# Mutations of a minibinder against a bifunctional riboflavin kinase/FMN adenylyltransferase

The target was the bifunctional riboflavin kinase/FMN adenylyltransferase from Labrys.

Target sequence: MAWTQPIQHEQWQPAGHGGLRHVADCLPAGDPDRGAVLLLGNFDGFHRGHQALLDAAEIIAGEDLPIAMMSCEPHPRSFFCATDSPFRLTTPATKARRFGALGLDYVFSPTFDAAFASLTPAEFARKILKQALGISHVVTGDDFRFGRSRAGDAGLLAHLGRSLGFGVTCVQEVSANAQRCSSSQVRAFLRAGDLRAANALLGTPWLAEIAPSGSRLALSPLLCRPPAGLYLCRTDSGLRRLHLAADGVIASDRGAPLAPGLLRFLDRLA

Starting binder sequence: GPDVKLTVTFELDADLKLRVIMEVTVDGELVLDEDFVIDLGNDDPGVIRQQLEDAERQLKRFQRTHKRLKRR

Folding the sequences together gives this model.
Amino acid sequence: MAWTQPIQHEQWQPAGHGGLRHVADCLPAGDPDRGAVLLLGNFDGFHRGHQALLDAAEIIAGEDLPIAMMSCEPHPRSFFCATDSPFRLTTPATKARRFGALGLDYVFSPTFDAAFASLTPAEFARKILKQALGISHVVTGDDFRFGRSRAGDAGLLAHLGRSLGFGVTCVQEVSANAQRCSSSQVRAFLRAGDLRAANALLGTPWLAEIAPSGSRLALSPLLCRPPAGLYLCRTDSGLRRLHLAADGVIASDRGAPLAPGLLRFLDRLA
Amino acid sequence: GPDVKLTVTFELDADLKLRVIMEVTVDGELVLDEDFVIDLGNDDPGVIRQQLEDAERQLKRFQRTHKRLKRR
Repeated sequence: MAWTQPIQHEQWQPAGHGGLRHVADCLPAGDPDRGAVLLLGNFDGFHRGHQALLDAAEIIAGEDLPIAMMSCEPHPRSFFCATDSPFRLTTPATKARRFGALGLDYVFSPTFDAAFASLTPAEFARKILKQALGISHVVTGDDFRFGRSRAGDAGLLAHLGRSLGFGVTCVQEVSANAQRCSSSQVRAFLRAGDLRAANALLGTPWLAEIAPSGSRLALSPLLCRPPAGLYLCRTDSGLRRLHLAADGVIASDRGAPLAPGLLRFLDRLA
Repeated sequence: GPDVKLTVTFELDADLKLRVIMEVTVDGELVLDEDFVIDLGNDDPGVIRQQLEDAERQLKRFQRTHKRLKRR
């Protein structure tokens, strides 16, 4: 019954998938990726609010500094709420495709486990940001929380950075079409079947994963699920009209059989 | 080194929707893509401007990725 939830994270390899370097624990002394500008936040879906953080990081880094992002697996919500309904905007595979396109030098991808979750804000800043990665600057959103009991915020991080020798830039809340850009709002639009509104907040069509489920194909069970309906999608073979069932089973309306892989949801047709 | 190509494809339809498809291949295999729709027929030029800015931003990021992949 375990739908493609591998213990291994093969989709985050430094080579073969956009060449994006993965760092699980630390960078060696003298590593050219030390001194990076780090994007710190919850980057599920990488919506326009996240894009604003990257814009700021690109300005700070200029031509001289590496740019990095932190992205944990499993998703922290999954760690704390194991019985939740499917909520993710991304899978490991869609994250690899999307993050590879962002121009990052590496992704810091620690396992989100009890030890990581128990780090205090000061321990996180010292052990991870300063010692393990040698971060020169952090870019984060004004609603970001970190550390045990979510005790850390951007203000505390800036305070810690002054003593540890890294800068902090806090980027203000972003809106698109008078809607606040958040993963929760994107999920709400997807659950309503409003792909145009969801895609407007994402800045690109929602990228989803489909895979075998018995003898059929289904949307990854990790993903937030739109309502049953007929959807216009883009696949490797072009535009397709696909039926999505309430249980996530997905099939072509006409033409050649659908193959496992990644596809983009463009619009709801019915 | 690997053969890394960045391809940008423009498709304009009769409804004045411009599709911009950006792809990176490594040794002939597609590894990254993004696509955008710019609604050139939209009555609100602010919508068109935002869509163009999104595509331009992503093109610059694909160019950075292309350079990084060629170095390695």

All structures and outcomes described here were predicted by computation, and none was measured in an experiment.

1. R57Y and R64Y together were expected to hurt, so the starting design remained the current lead. On the binder's helix, Arg57 had formed a salt bridge with target Asp55, while Arg64 had paired with target Asp105 and hydrogen-bonded to the Gly103 backbone. The variant could not be placed reliably on the target, plausibly because tyrosine lacked the positive charge that suited these aspartates.

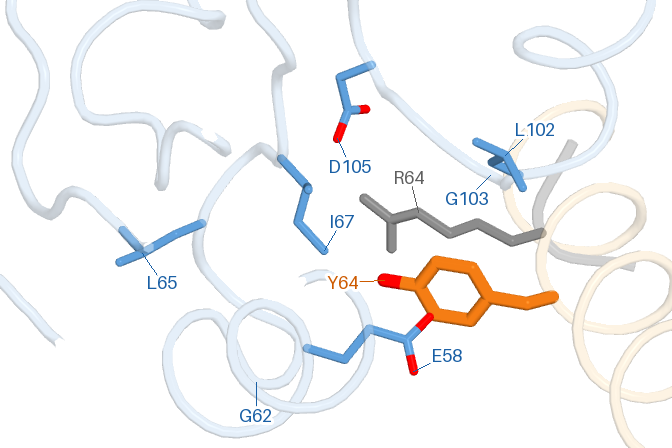
R64Y near target Gly103 and Asp105, with the old side chain in gray, the new one in orange and target residues in blue. In every panel, a dashed line is a polar contact in that particular model; the description keeps to bonds found in a majority of the models.

2. The mutations R57K, R61E and R68K were also expected to hurt, and were dropped. Binder Arg61 had rested against target Leu54 and Leu102 while pairing with Asp55 and Glu58. No dependable binding arrangement emerged for the variant. Both lysines preserved a positive charge, so repulsion between the new glutamate and the target's acids was the likeliest cause.

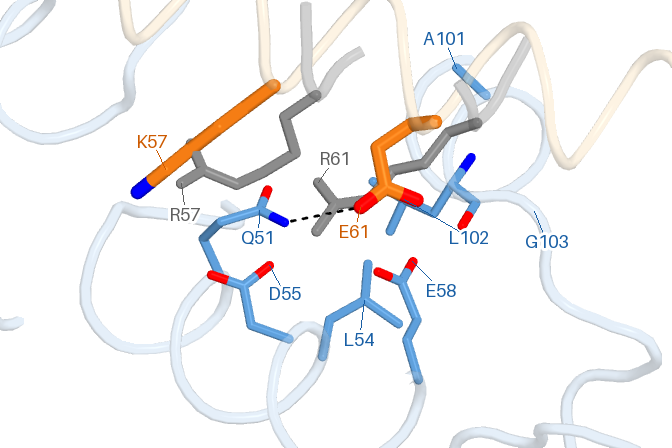
R61E and R57K with target Leu54, Asp55, Glu58 and Leu102.

3. V31S, L32F and R61L were expected to make little difference, and the current lead stood. Binder Ser31 lost a backbone hydrogen bond to target Arg97, Phe32 kept leucine's contacts, and Leu61 still met target Leu54 and Leu102. The binder shifted and picked up contacts elsewhere. Losing the salt bridges at position 61 thus carried no net cost here, suggesting that nonpolar packing was an important part of its role.

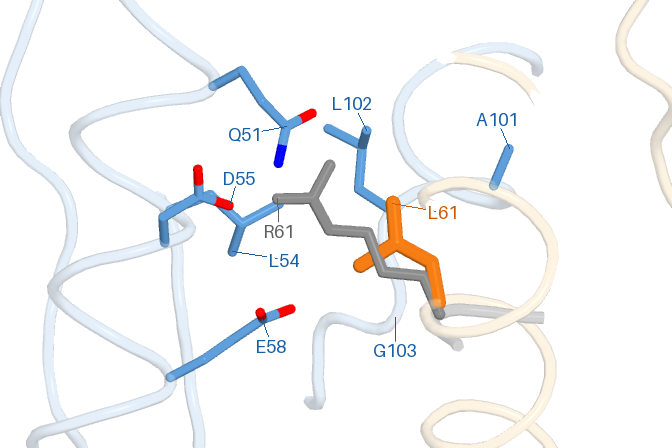
R61L with target Leu54, Asp55, Glu58 and Leu102.

4. Combining D54E, F62E and R68Y was expected to hurt badly, and the set was rejected. Binder Asp54 had paired with target Arg48, Phe62 had covered target Ala101, and Arg68 had hydrogen-bonded to the target backbone at Gly19 and Leu104. The variant's placement was uncertain. A carboxylate beside nonpolar Ala101 may have been costly, as may the loss of arginine's hydrogen bonds.

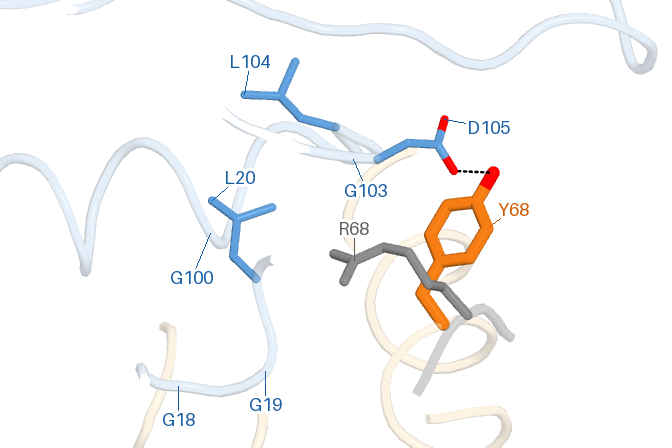
R68Y beside target Gly19, Leu104 and Asp105.

5. L32E, F62V and R64Y were expected to hurt severely and were not kept. Binder Leu32 had lain against target Arg97, Gly100 and Ala101, sharing Ala101 with binder Phe62. The step brought charge to this patch, shrank its nonpolar cover and removed the partner of target Asp105. With no trustworthy complex to inspect, these effects could not be separated.

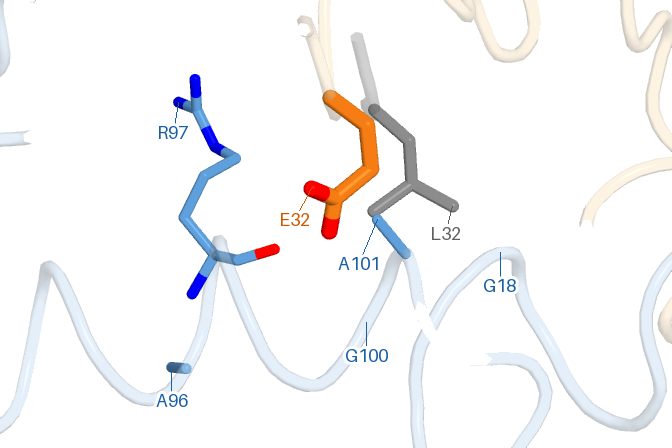
L32E beside target Arg97, Gly100 and Ala101.

6. L32D, D33Q and E34S, all in the binder's third strand, were expected to hurt greatly and were discarded. Binder Asp33 had formed a salt bridge with target Arg97, and Glu34 with target Arg98 and Arg264. The variant had no well-defined position on the target. Neutralizing acids that faced these arginines probably contributed, and a new acid at position 32 did not compensate.

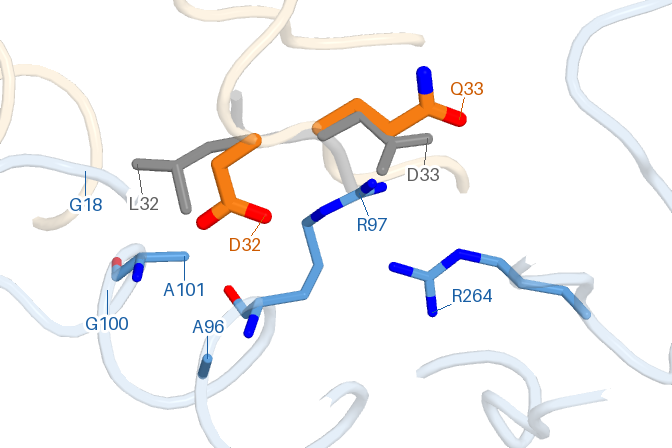
L32D and D33Q near target Arg97, Ala101 and Arg264, with the variant laid onto the earlier design's pose.

7. K60R and R61W were expected to help greatly, and this variant became the current lead. Binder Lys60 had made no lasting contact, whereas Arg60 formed salt bridges with target Asp55 and Glu58, the former partners of binder Arg61. Trp61 spread over target Gln51, Leu54, Ala101 and Leu102 and hydrogen-bonded to Glu58. The pair appeared to divide the work, one residue matching the acids while the other covered the nonpolar patch with a broad ring. The gain came even though binder Glu34 lost its salt bridge to target Arg98.

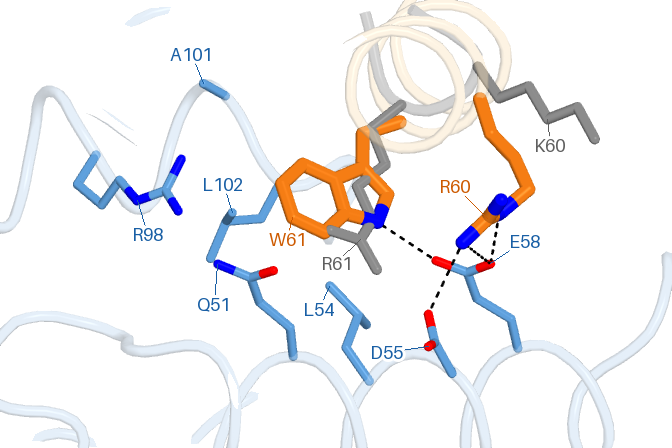
R61W and K60R with target Gln51, Leu54, Asp55, Glu58 and Leu102.

8. The step comprising R19Y, D35E and F36V was expected to help, and all three were carried forward. Binder Arg19 had lacked a steady partner, but Tyr19 lay against target Leu239. Binder Glu35 kept the salt bridge to target Arg234 and also reached Pro205, while position 36 only grazed the target before and after. Added packing and less positive charge near target Arg234 were both plausible reasons, though no mutation was isolated.

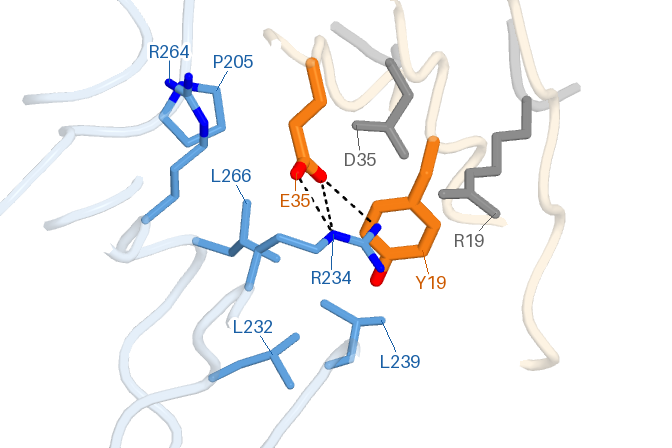
D35E and R19Y with target Pro205, Arg234 and Leu239.

9. V37S, Q58I and L69G were expected to hurt considerably, leaving the current lead in place. Binder Gln58 had hydrogen-bonded to target Arg98 and touched Thr204, Leu69 had rested on target Gly18, and Val37 had brushed target Pro205 and Leu266. None of the replacements held a contact, and the binder shifted. Isoleucine's inability to form glutamine's side-chain hydrogen bond may have mattered, as may glycine's tendency to loosen a helix.

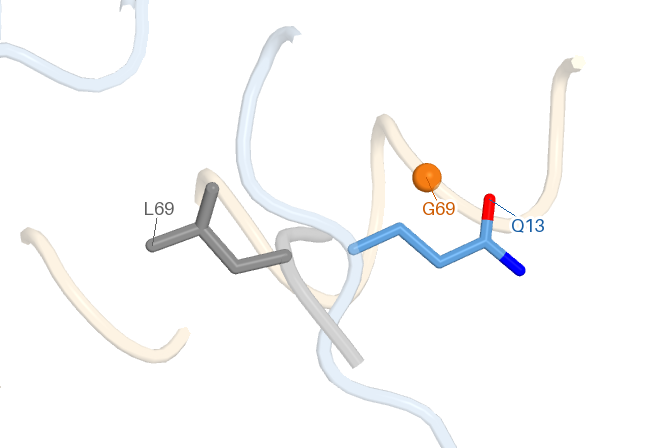
L69G with target Gln13, the old binder being laid onto the new pose.

10. Together, E35V, R60K and R72Q were expected to hurt badly and were set aside. The binder adopted a different orientation, in which Val35 no longer engaged target Arg234 and Lys60 missed target Asp55 and Glu58. New contacts from binder Gln72 to target Gly103 and Leu104 did not make up the difference. Losing salt bridges on both strand and helix probably unseated the binder.

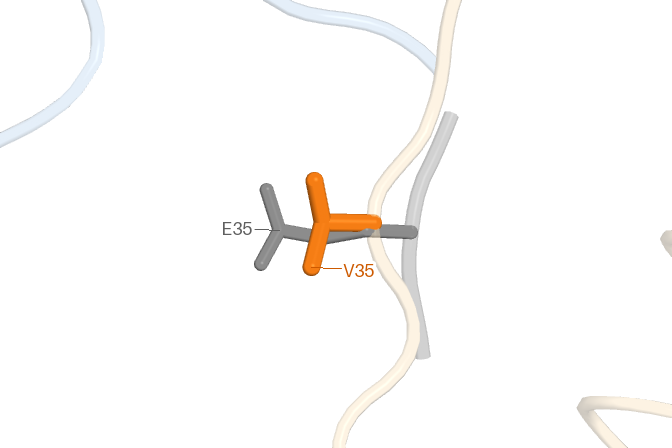
E35V with the old binder laid onto the new pose and no target residue close enough to be drawn.

11. Y19R, V37E and W61R were expected to hurt severely, so none was retained. Binder Arg19 gave up target Leu239 and sat near the like charges of target Arg196 and Arg234. Arg61 regained its salt bridges but lost tryptophan's contacts with target Phe46 and Gln51. Although binder Glu37 paired with target Arg196, the lost aromatic packing and added repulsion seemed to outweigh it.

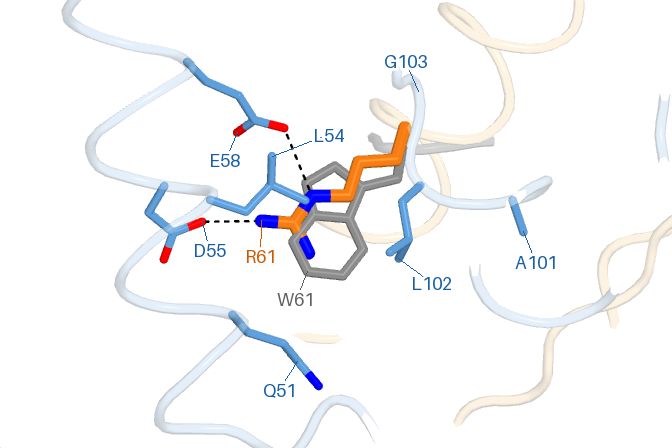
W61R with target Gln51, Leu54, Asp55, Glu58 and Leu102.

12. L32A with R72Q was expected to be neutral and was not adopted. Binder Leu32 had contacted target Trp12 and Gly100, whereas Ala32 met target Ala101, and neighbouring Val31 gained a backbone hydrogen bond with target Gly18. Binder Gln72 only skimmed target Gly19. A large side chain therefore seemed unnecessary at position 32.

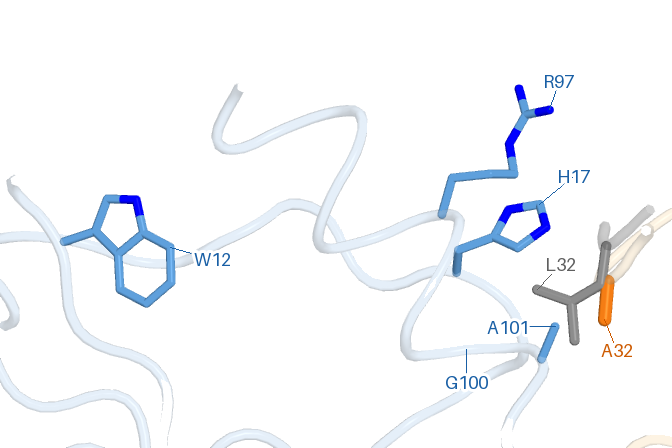
L32A with target Trp12, Gly100 and Ala101.

13. The mutations K17L, D54P and F62P were expected to hurt greatly and were rejected. Binder Lys17 had sat near the like charge of target Arg196, while Asp54 and Phe62 had engaged target Arg48 and Ala101, respectively. No reliable complex was obtained. Proline lacks a backbone amide hydrogen, so the prolines probably disrupted the helix as well as replacing its contact residues.

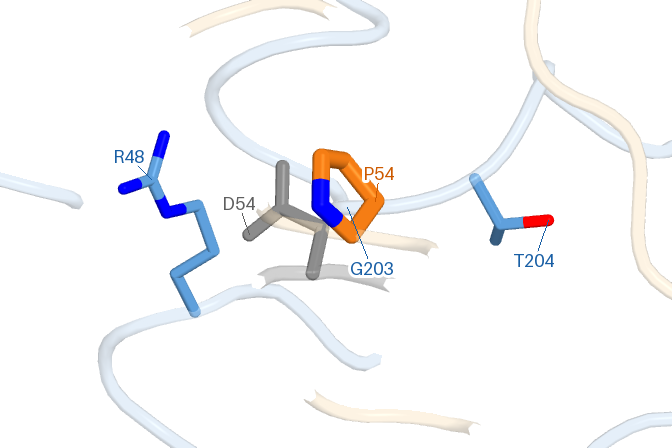
D54P beside target Arg48, Gly203 and Thr204.

14. L32A, W61Y and F62M were expected to help, and the variant took over as the current lead. Binder Tyr61 kept tryptophan's packing against target Gln51, Leu54 and Leu102. It lost the contact with target Phe46 and the hydrogen bond to Glu58, but hydrogen-bonded to Asp55 and the Gln51 backbone. Binder Met62 still covered target Ala101, and Ala32 made only glancing contact. Since L32A had been neutral alongside R72Q, the helix mutations were the likelier source of the gain, perhaps through a hydroxyl suited to the patch's polar rim.

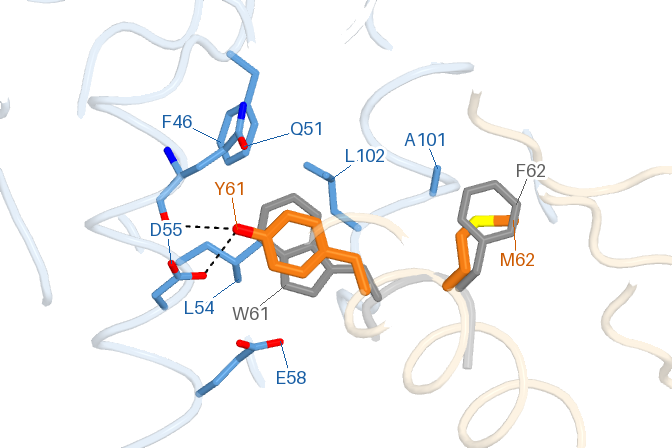
W61Y and F62M with target Gln51, Leu54, Asp55, Ala101 and Leu102.

15. From G46D, A55L and T65A, no appreciable change was expected, and the current lead stayed. Binder positions 46 and 55 had no steady target contact in either form. Ala65 lost threonine's hydrogen bond to the target Gly103 backbone, and binder Arg64 switched its salt bridge from target Asp105 to Glu58. That hydrogen bond appeared dispensable in this setting.

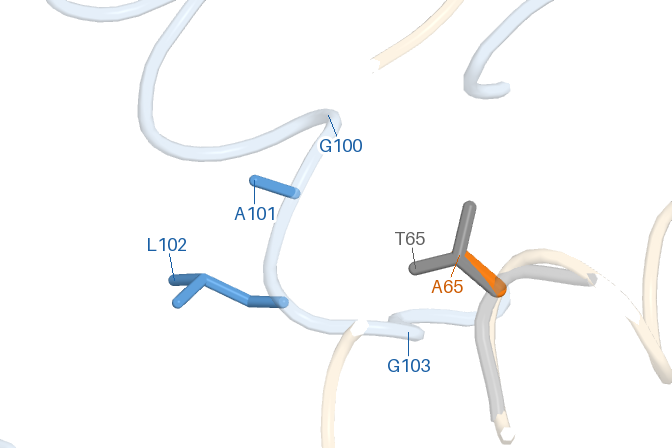
T65A beside target Gly100 and Gly103.

16. E11D, R57K and R68K were expected neither to help nor to hurt, and were not carried forward. The shorter binder Asp11 lost its salt bridge to target Arg234, while Lys57 kept the one to target Asp55. Lys68 traded hydrogen bonds with the target backbone for a salt bridge to Asp105. Either basic residue seemed adequate at positions 57 and 68, which supported R61E as the cause of the loss in step 2.

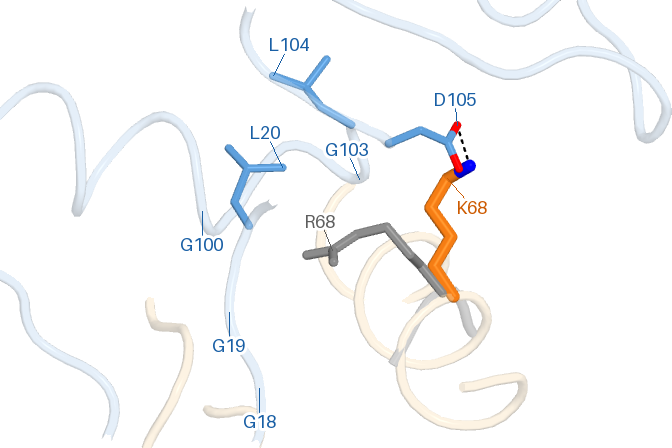
R68K with target Gly19, Gly103, Leu104 and Asp105.

17. D33I and E35W were expected to hurt and were dropped. Binder Asp33 had paired with target Arg97 and Arg264, and Glu35 with target Arg234. Ile33 still leaned on Arg97, and Trp35 lay across target Pro205, Arg234 and Arg264, but the salt bridges were gone. Nonpolar bulk appeared a poor substitute for negative charge on this basic surface.

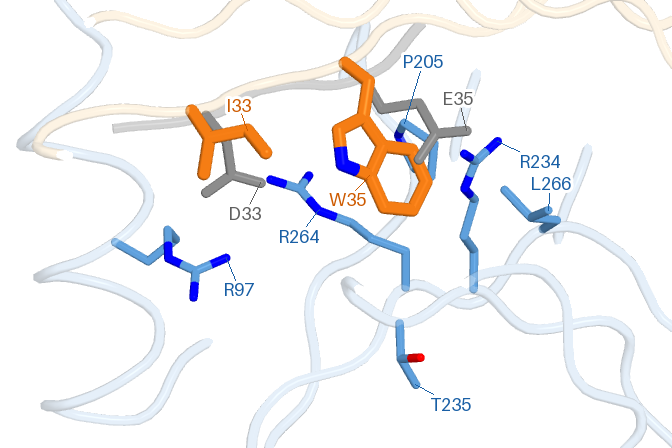
E35W and D33I with target Arg97, Pro205, Arg234 and Arg264.

The best design overall was the variant from step 14, which was predicted to be far better than the start and had a confidently modelled interface. It differed from the starting binder by R19Y, L32A, D35E, F36V, K60R, R61Y and F62M.

Final binder sequence: GPDVKLTVTFELDADLKLYVIMEVTVDGELVADEEVVIDLGNDDPGVIRQQLEDAERQLRYMQRTHKRLKRR

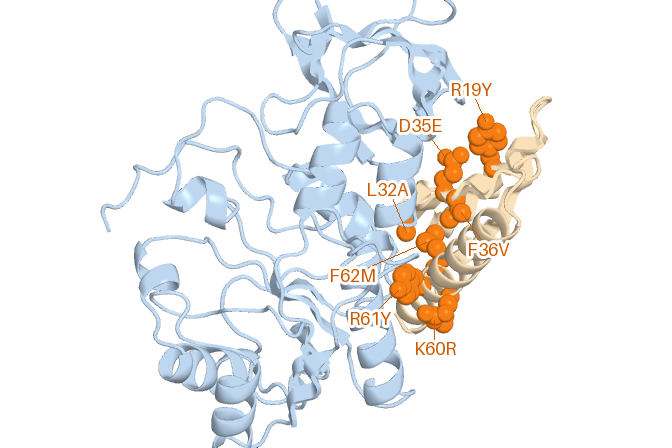
The final complex, with the target in pale blue, the binder in pale orange and the side chains that differ from the start as orange spheres.

The predictions favored a binder that met the target's basic surface with an acidic strand and its acidic surface with a largely basic helix. On the strand, acids at binder positions 33, 34 and 35 matched target Arg97, Arg98, Arg234 and Arg264. Nearby, the better designs carried tyrosine rather than arginine at binder position 19, against target Leu239 and Leu266, while position 32 tolerated nonpolar residues of different sizes.

On the helix, the predictions favored arginine at position 60 for target Asp55 and Glu58, together with a hydrogen-bonding aromatic residue at 61 over target Leu54 and Leu102. The best combination had Tyr61 beside a sizeable nonpolar residue, Met62, on target Ala101. It also retained binder Asp54 for target Arg48, binder Gln58 for target Arg98, and positive charges at 57, 64 and 68. The predictions disfavored acids at binder positions 32, 61 and 62, loss of the strand's negative charge, and proline within the helix. Because every step combined mutations, these preferences remained inferences from groups of changes.